# Binder design against an M67 family peptidase

The target is an M67 family peptidase from the Terrabacteria group.

Target sequence: MLAGGSDSLVIERIHLNDMVAHADAEYPNECCGLLSGSGLVAKRIHRMTNTEASPVLYVMDPREQIRVFDDIDQQGEDLIAIYHSHTHTEAYPSPTDVRLAYYPDSIYLIVSLSDRAAPVARAFRIVDSVISEVPVEVR

Starting minibinder: QEAEERKEELKELREEIIAFIEVLYIFYRKNGGSHRDPISEEMIDLYSFLHEVIRELSKLRRR

The two are predicted to dock like this:
Amino acid sequence: MLAGGSDSLVIERIHLNDMVAHADAEYPNECCGLLSGSGLVAKRIHRMTNTEASPVLYVMDPREQIRVFDDIDQQGEDLIAIYHSHTHTEAYPSPTDVRLAYYPDSIYLIVSLSDRAAPVARAFRIVDSVISEVPVEVR
Amino acid sequence: QEAEERKEELKELREEIIAFIEVLYIFYRKNGGSHRDPISEEMIDLYSFLHEVIRELSKLRRR
Repeated sequence: MLAGGSDSLVIERIHLNDMVAHADAEYPNECCGLLSGSGLVAKRIHRMTNTEASPVLYVMDPREQIRVFDDIDQQGEDLIAIYHSHTHTEAYPSPTDVRLAYYPDSIYLIVSLSDRAAPVARAFRIVDSVISEVPVEVR
Repeated sequence: QEAEERKEELKELREEIIAFIEVLYIFYRKNGGSHRDPISEEMIDLYSFLHEVIRELSKLRRR
């Protein structure tokens, strides 16, 4: 039961750290994964396999995605965000990210390791190819 | 009844699309294509179709 538009994505520090660790572990390839929870409050992180093993593209393993979607349903949660990393560019959706944004109801969270000493995480909605930023609140 | 038949049909279609993608991936890699930058148009179309089926199944499960 969420108002649209202006609300923040809420994540725990431990999950943000886990996403950064995942991105760092897969570097120089892009990593990807899912956040599930309730409303805009993320409760669980799901690291996923990038089938492309690529520094410029991610494609989430579809069989893993199906299994994790089933688990999210079984736990009574919702998919909140899809995350991936950028290894050389800023934390902002690329044209390819926009083309492959198949889940308009999901938030897209991007972790940039363009400066590995200072990772940056930003969140967006991508609806009909229109990008809008979502504030991230870390607890 | 109708929703359950639809759900089963979509699950079968989903599995067929995934299997087809996996075959294309294997074929592509065996023929020297270690990756494409950007992803091929054929693969984009298949993933788009796959994700539409996945989204439809999610709607039926929740409703």

All structures and outcomes here are computed predictions rather than laboratory measurements.

## Step 1: D37M

D37M ranks far below the parent sequence, which for now is the starting binder. Asp37 lies in the binder's loop and makes no steady target contact, yet with methionine there the complex cannot be modelled reliably. The contacts do not explain this, and aspartate stays.

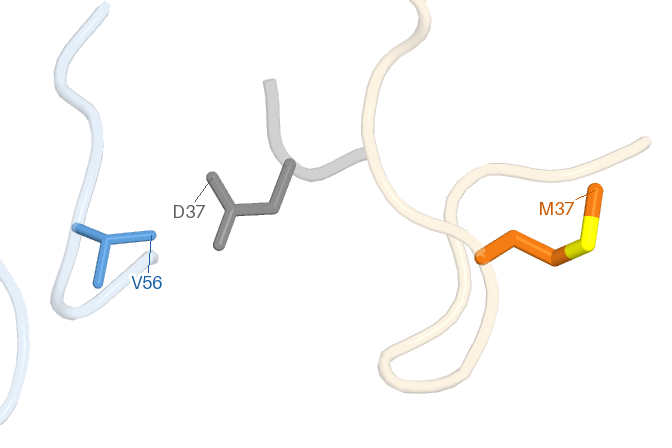
D37M overlaid on the parent pose near Val56, with the old side chain gray, the new one orange and target residues blue. Here and below, any dashes link polar atoms that lie close in one sampled model; some don't hold up in repeat predictions, and the text doesn't count them.

## Step 2: Y47N

With Y47N, the design ranks lower. Tyr47, on the binder's second helix, packs against the target's Val59 and Tyr102, whereas the asparagine variant has no dependable placement. A small polar amide probably cannot cover the surface that the ring does, so the tyrosine is kept.

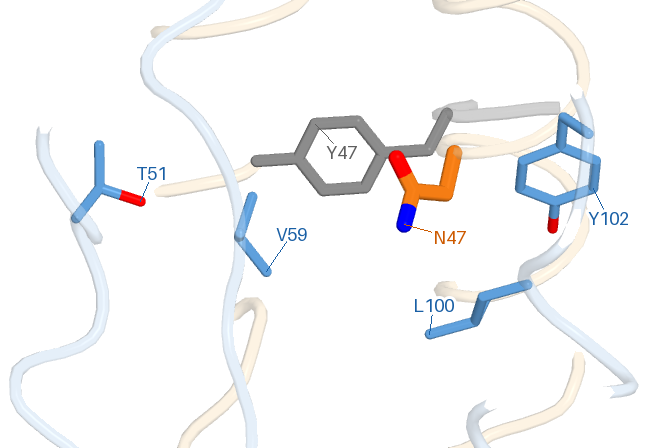
Position 47 in Y47N, with the target's Thr51, Val59, Leu100 and Tyr102.

## Step 3: I44R

I44R drops far down the ranking and is discarded. In the second helix, Ile44 rests on the target's Leu100 and forms a backbone hydrogen bond with Tyr102. With arginine, the pose becomes uncertain. A long, positively charged side chain may be a poor match for this nonpolar contact, especially with the target's Arg99 nearby.

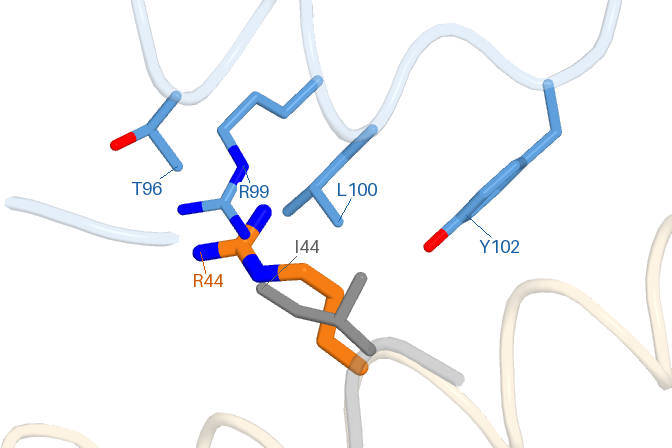
I44R superimposed on the parent pose, alongside the target's Thr96, Arg99, Leu100 and Tyr102.

## Step 4: R55A

The R55A variant ranks lower, so the parent sequence stands. Arg55, further along the second helix, lies against the target's Tyr103. Alanine leaves the binder's position in doubt, plausibly because a methyl group cannot replace arginine's extended contact with the ring.

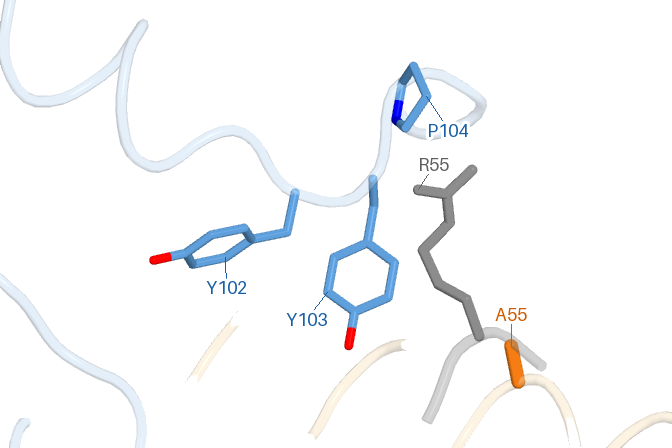
R55A shown with target residues Tyr102, Tyr103 and Pro104.

## Step 5: E15Q and R55I

Together, E15Q and R55I rank far lower, and neither is kept. Glutamine removes the charge that Glu15, in the binder's first helix, uses for a salt bridge with the target's Arg63. Isoleucine replaces the arginine that touches Tyr103. No trustworthy pose emerges, and either change could be responsible.

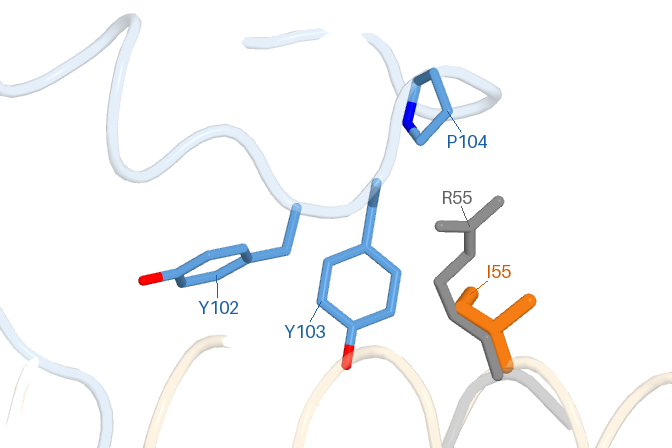
R55I placed on the parent pose, with the target's Tyr102, Tyr103 and Pro104.

## Step 6: R29A

R29A ranks lower than the parent sequence and is set aside. From the first helix, Arg29 hydrogen-bonds to the backbone of the target's Thr51. Alanine's side chain cannot make that bond, and the variant is not placed with confidence. The bond may help steady this particular parent.

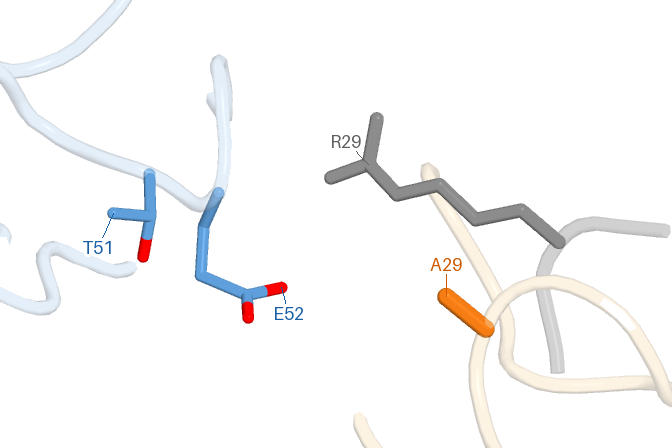
An overlay of R29A on the parent pose, showing the target's Thr51 and Glu52.

## Step 7: D37E

For D37E, the result is a far lower rank. Glutamate preserves the charge of the binder's Asp37 and adds just one methylene group, but the pose is again unreliable. Since Asp37 has no lasting target contact to lose, its short side chain might instead help shape the binder's loop. It remains in place.

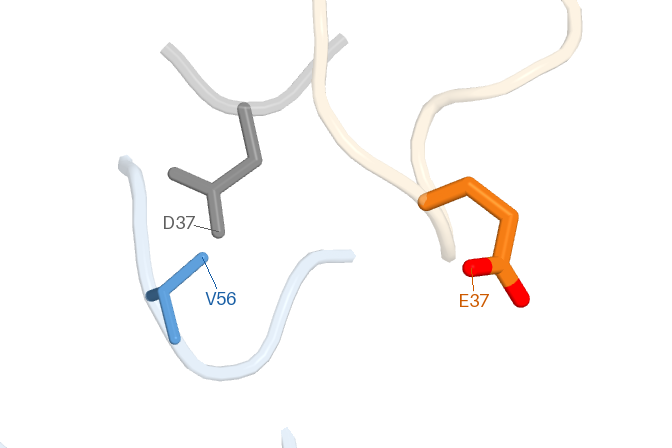
D37E mapped onto the parent pose near the target's Val56.

## Step 8: H51Y

H51Y ranks far lower and is dropped. His51, in the middle of the second helix, packs against the target's Tyr102 and Tyr103 and hydrogen-bonds to the latter. The tyrosine variant finds no convincing position. Its larger ring may crowd the site or put its polar group in the wrong place.

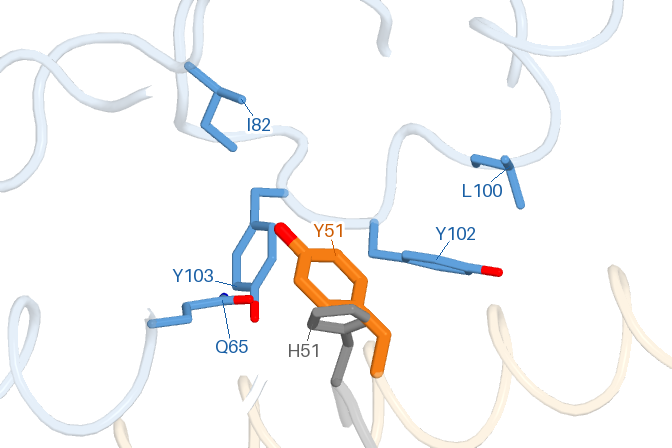
H51Y laid over the parent pose, among target residues Gln65, Ile82, Leu100, Tyr102 and Tyr103.

## Step 9: E22I

The design falls far lower with E22I, so glutamate stays. Like Glu15, the binder's Glu22 forms a salt bridge from the first helix to the target's Arg63. Isoleucine offers that arginine neither charge nor hydrogen bonds, which may be why the modelled complex becomes uncertain.

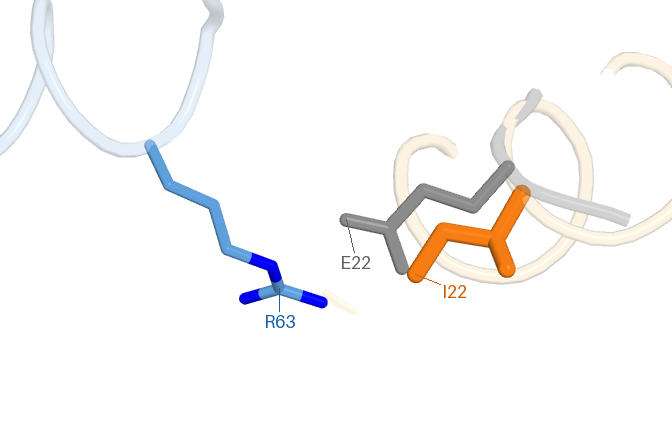
E22I superimposed on the parent pose beside the target's Arg63.

## Step 10: Y28R

Y28R ranks higher. Tyr28, in the binder's first helix, has no steady contact with the target, while arginine reaches the target's Glu52 and forms a salt bridge. Pairing a previously unengaged position with an exposed opposite charge is the likely source of the gain. This variant becomes the parent sequence.

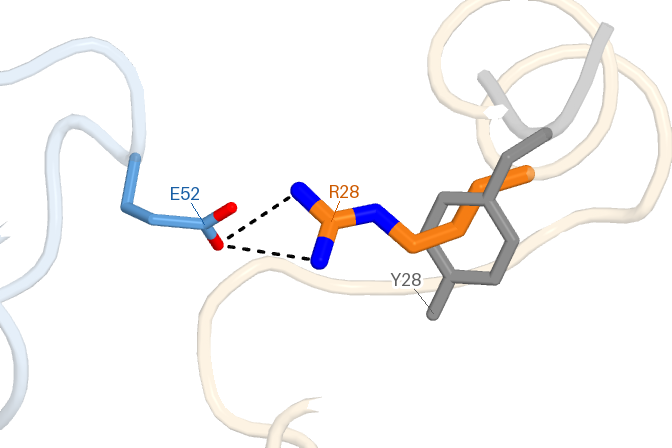
Y28R and the target's Glu52.

## Step 11: S48D

S48D ranks far lower than the new parent sequence and is not adopted. Ser48, on the second helix, sits against the target's Tyr102. With aspartate, no reliable arrangement is predicted, so there are no new contacts from which to read a cause.

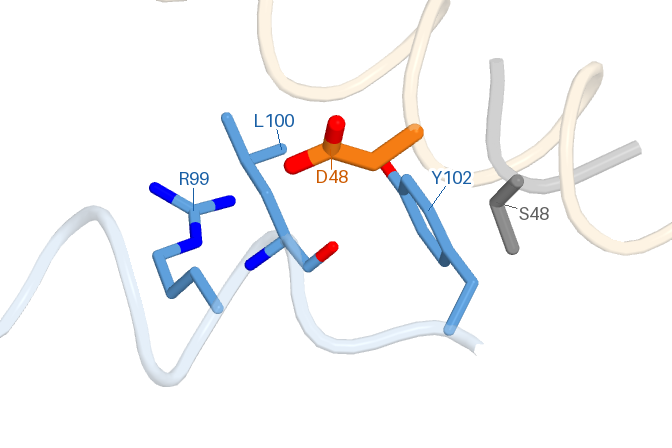
S48D overlaid on the parent pose, with the target's Arg99, Leu100 and Tyr102.

## Step 12: E22Q and I54Q

The pair E22Q and I54Q ranks far lower. Gln22 rests against the target's Pro62 in place of the salt bridge to Arg63. In the second helix, Gln54 still meets the target's Phe69, but is more polar than isoleucine.

The whole binder shifts. Its Arg14 gains a salt bridge with Asp70, Ile18 meets Ile66, and Arg61 bonds to the backbone of Glu77. Meanwhile, its Tyr47 leaves Val59, Leu50 leaves Pro62, and Arg55 loses a hydrogen bond to the Tyr102 backbone. The new contacts apparently do not compensate. The two changes cannot be judged separately, and both are dropped.

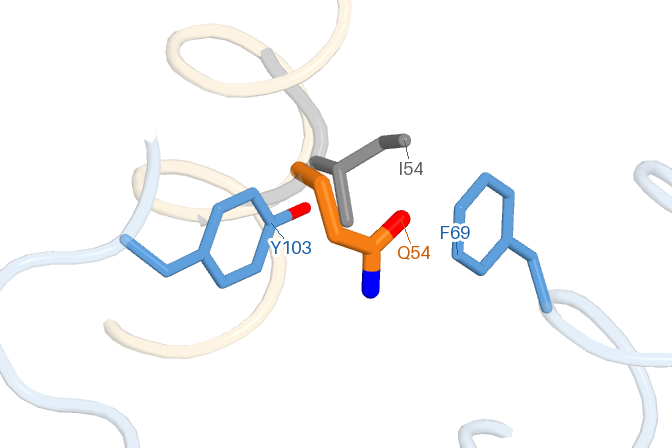
I54Q with the target's Phe69 and Tyr103, the parent binder being laid onto the new pose.

## Step 13: R14P and R55L

Combining R14P with R55L gives a far lower rank and leaves the parent sequence in place. The binder's Arg14 packs on the target's Ile66, while Arg55 touches Tyr103 and bonds to the Tyr102 backbone. The variant's placement is doubtful. Proline may disturb the first helix, and leucine's side chain cannot donate a hydrogen bond, so either could contribute.

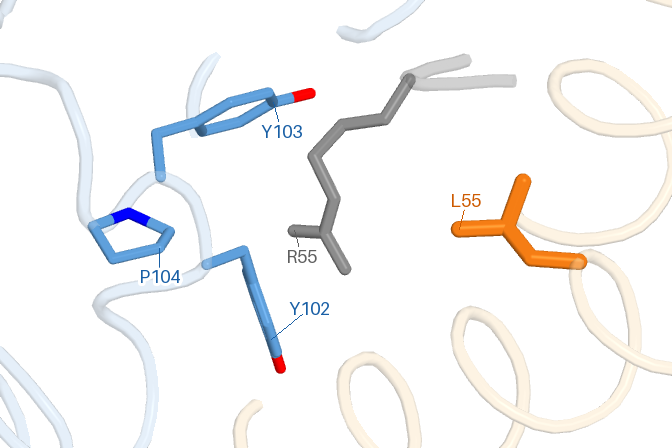
R55L on the parent pose, next to the target's Tyr102, Tyr103 and Pro104.

## Step 14: H51N

H51N ranks about level with the parent sequence. Asparagine preserves histidine's packing against the target's Tyr102 and Tyr103 and its hydrogen bond to Tyr103. It adds a bond to Gln65, and the binder's Ile54 now touches Ile66. A compact polar side chain seems sufficient here, but with no clear gain, histidine is retained.

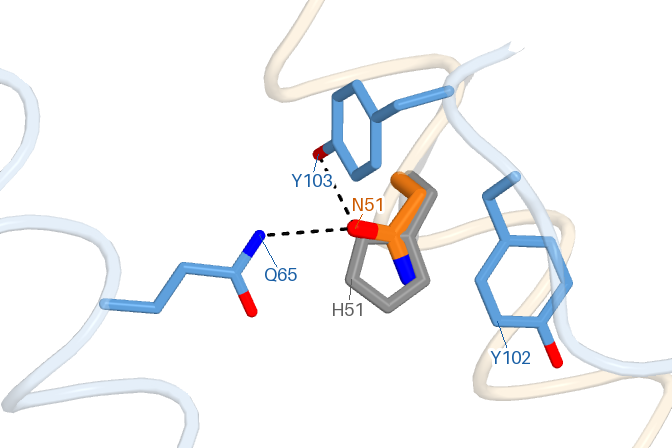
H51N amid the target's Gln65, Tyr102 and Tyr103.

## Step 15: L50V and H51W

L50V with H51W ranks far lower, and both are rejected. Valine shortens the second-helix side chain that rests on the target's Pro62, while tryptophan greatly enlarges the one beside Tyr102 and Tyr103. The resulting pose is unreliable. Crowding at position 51 would agree with step 8, though the valine may also matter.

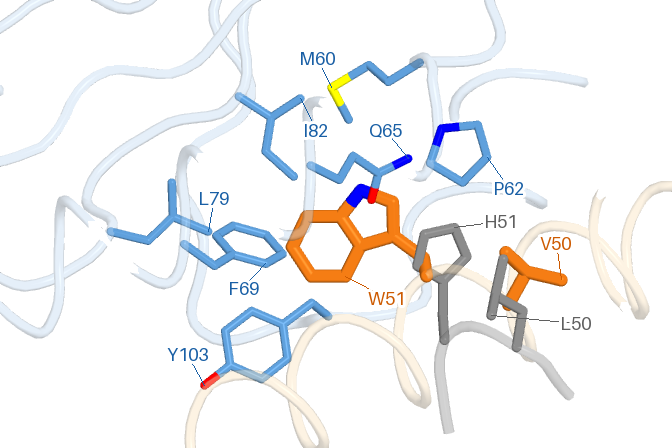
H51W and L50V, with target residues including Pro62, Gln65, Phe69 and Tyr103.

## Step 16: S58I

After S58I, the rank is far lower, so serine stays. Ser58, late in the second helix, only grazes the target's Phe69. Isoleucine might seem a natural partner for that ring, but no dependable complex is predicted. Its branched side chain may not fit, although the contacts do not settle this.

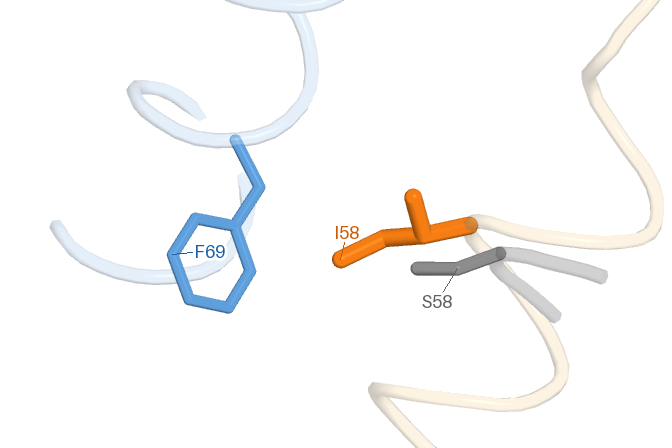
S58I near the target's Phe69.

## Step 17: R14A

R14A moves the design higher and gives the next parent sequence. The binder's Arg14 packs against the target's Ile66, whereas alanine only brushes it, and the binder's Ile54 gains contact with Ile66. Removing a bulky, charged side chain may let the nonpolar surfaces settle together. Alanine also suits a helix, unlike the proline in step 13.

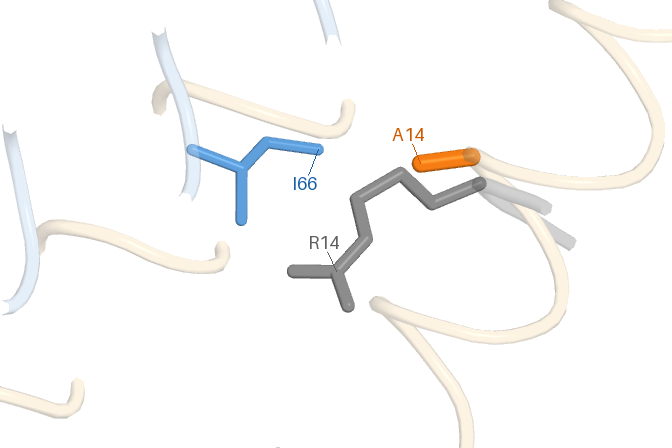
R14A beside the target's Ile66.

## Step 18: H51K

The H51K variant ranks far lower and is not kept. In place of histidine's packing and hydrogen bonding at the target's Tyr102 and Tyr103, no well-defined interface is predicted. Lysine is long, flexible and charged, so this result again suggests that the site prefers a compact polar group.

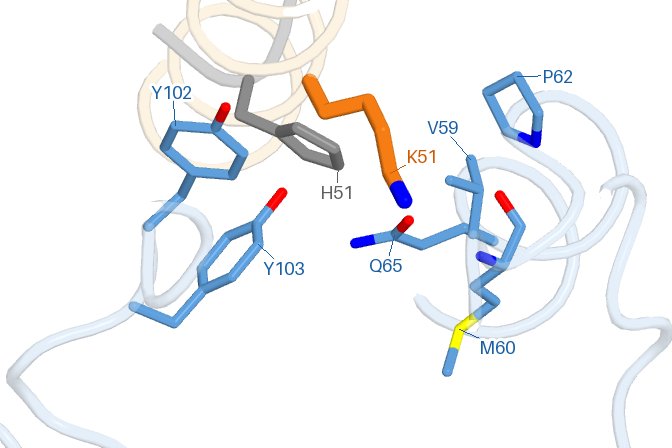
H51K overlaid on the parent pose, with target residues including Gln65, Tyr102 and Tyr103.

## Step 19: R29M and S48D

R29M and S48D together rank higher, and both are carried forward. In this parent, the binder's Arg29 no longer has a steady target contact, and Met29 has none either. Asp48 keeps serine's packing on the target's Tyr102, hydrogen-bonds to it through both side chain and backbone, and forms a salt bridge with Arg99.

In the binder's loop, His35 gains a backbone hydrogen bond to the target's Ser54, and Arg36 meets Pro55. The binder's Tyr25 loses its hydrogen bond to Glu52, Ile39 leaves Leu100, and Ile44 loses its backbone bond to Tyr102.

Asp48's contacts look favorable, but S48D alone ranks far lower in step 11. The difference may depend on R29M, on the R14A now present, or on both, so neither change in this pair can take sole credit.

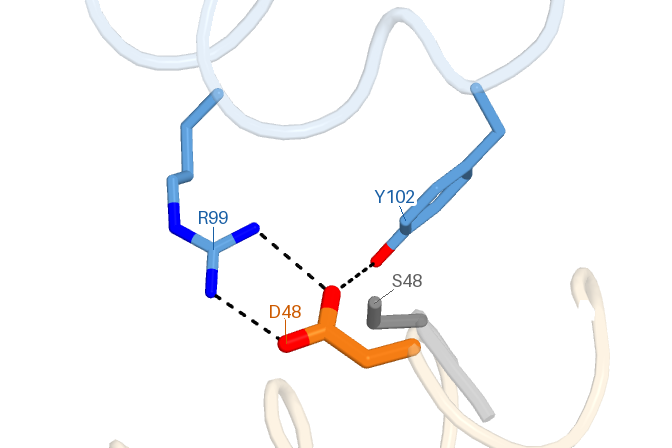
S48D with the target's Arg99 and Tyr102.

## The resulting design

The best design overall carries R14A, Y28R, R29M and S48D. It ranks far higher than the starting binder, and its interface is predicted with confidence.

Final sequence: QEAEERKEELKELAEEIIAFIEVLYIFRMKNGGSHRDPISEEMIDLYDFLHEVIRELSKLRRR

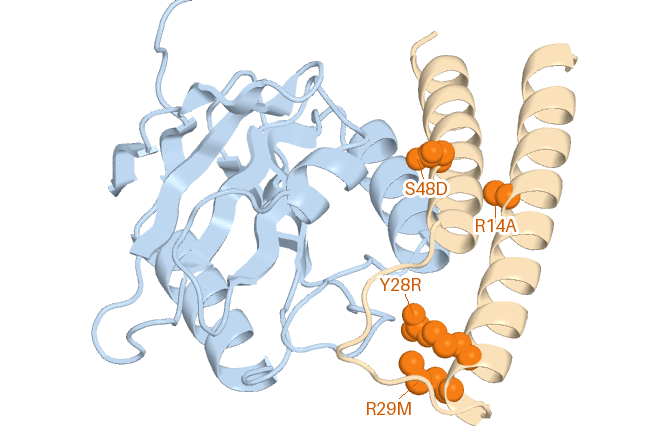
The final complex, with the target pale blue, the binder pale orange and side chains that differ from the start as orange spheres.

## What this target wants from a binder

The predictions favor a second helix fitted closely to the target's Tyr102 and Tyr103, with an aromatic ring at binder position 47, a compact polar histidine or asparagine at 51, and arginine at 55. Nonpolar side chains cover the neighboring target helix: the binder's Ile18 and Leu50 meet Pro62, Ile54 meets Ile66 and Phe69, and Leu57 meets Ile66. Small alanine is preferred to arginine at position 14.

Complementary charges surround this packing. The binder's Glu15 and Glu22 pair with the target's Arg63, Arg28 with Glu52, and Arg61 with Asp73. Asp48 pairs with Arg99, but is favored only in the design that also has Ala14 and Met29. The binder's loop adds contacts through His35, Arg36 and Ile39.

The predictions argue against large or long side chains at binder position 51, asparagine at 47, arginine at 44, isoleucine at 58, and removing the charge at 22. They also favor keeping Asp37, where even glutamate ranks far lower despite the lack of any steady target contact to lose.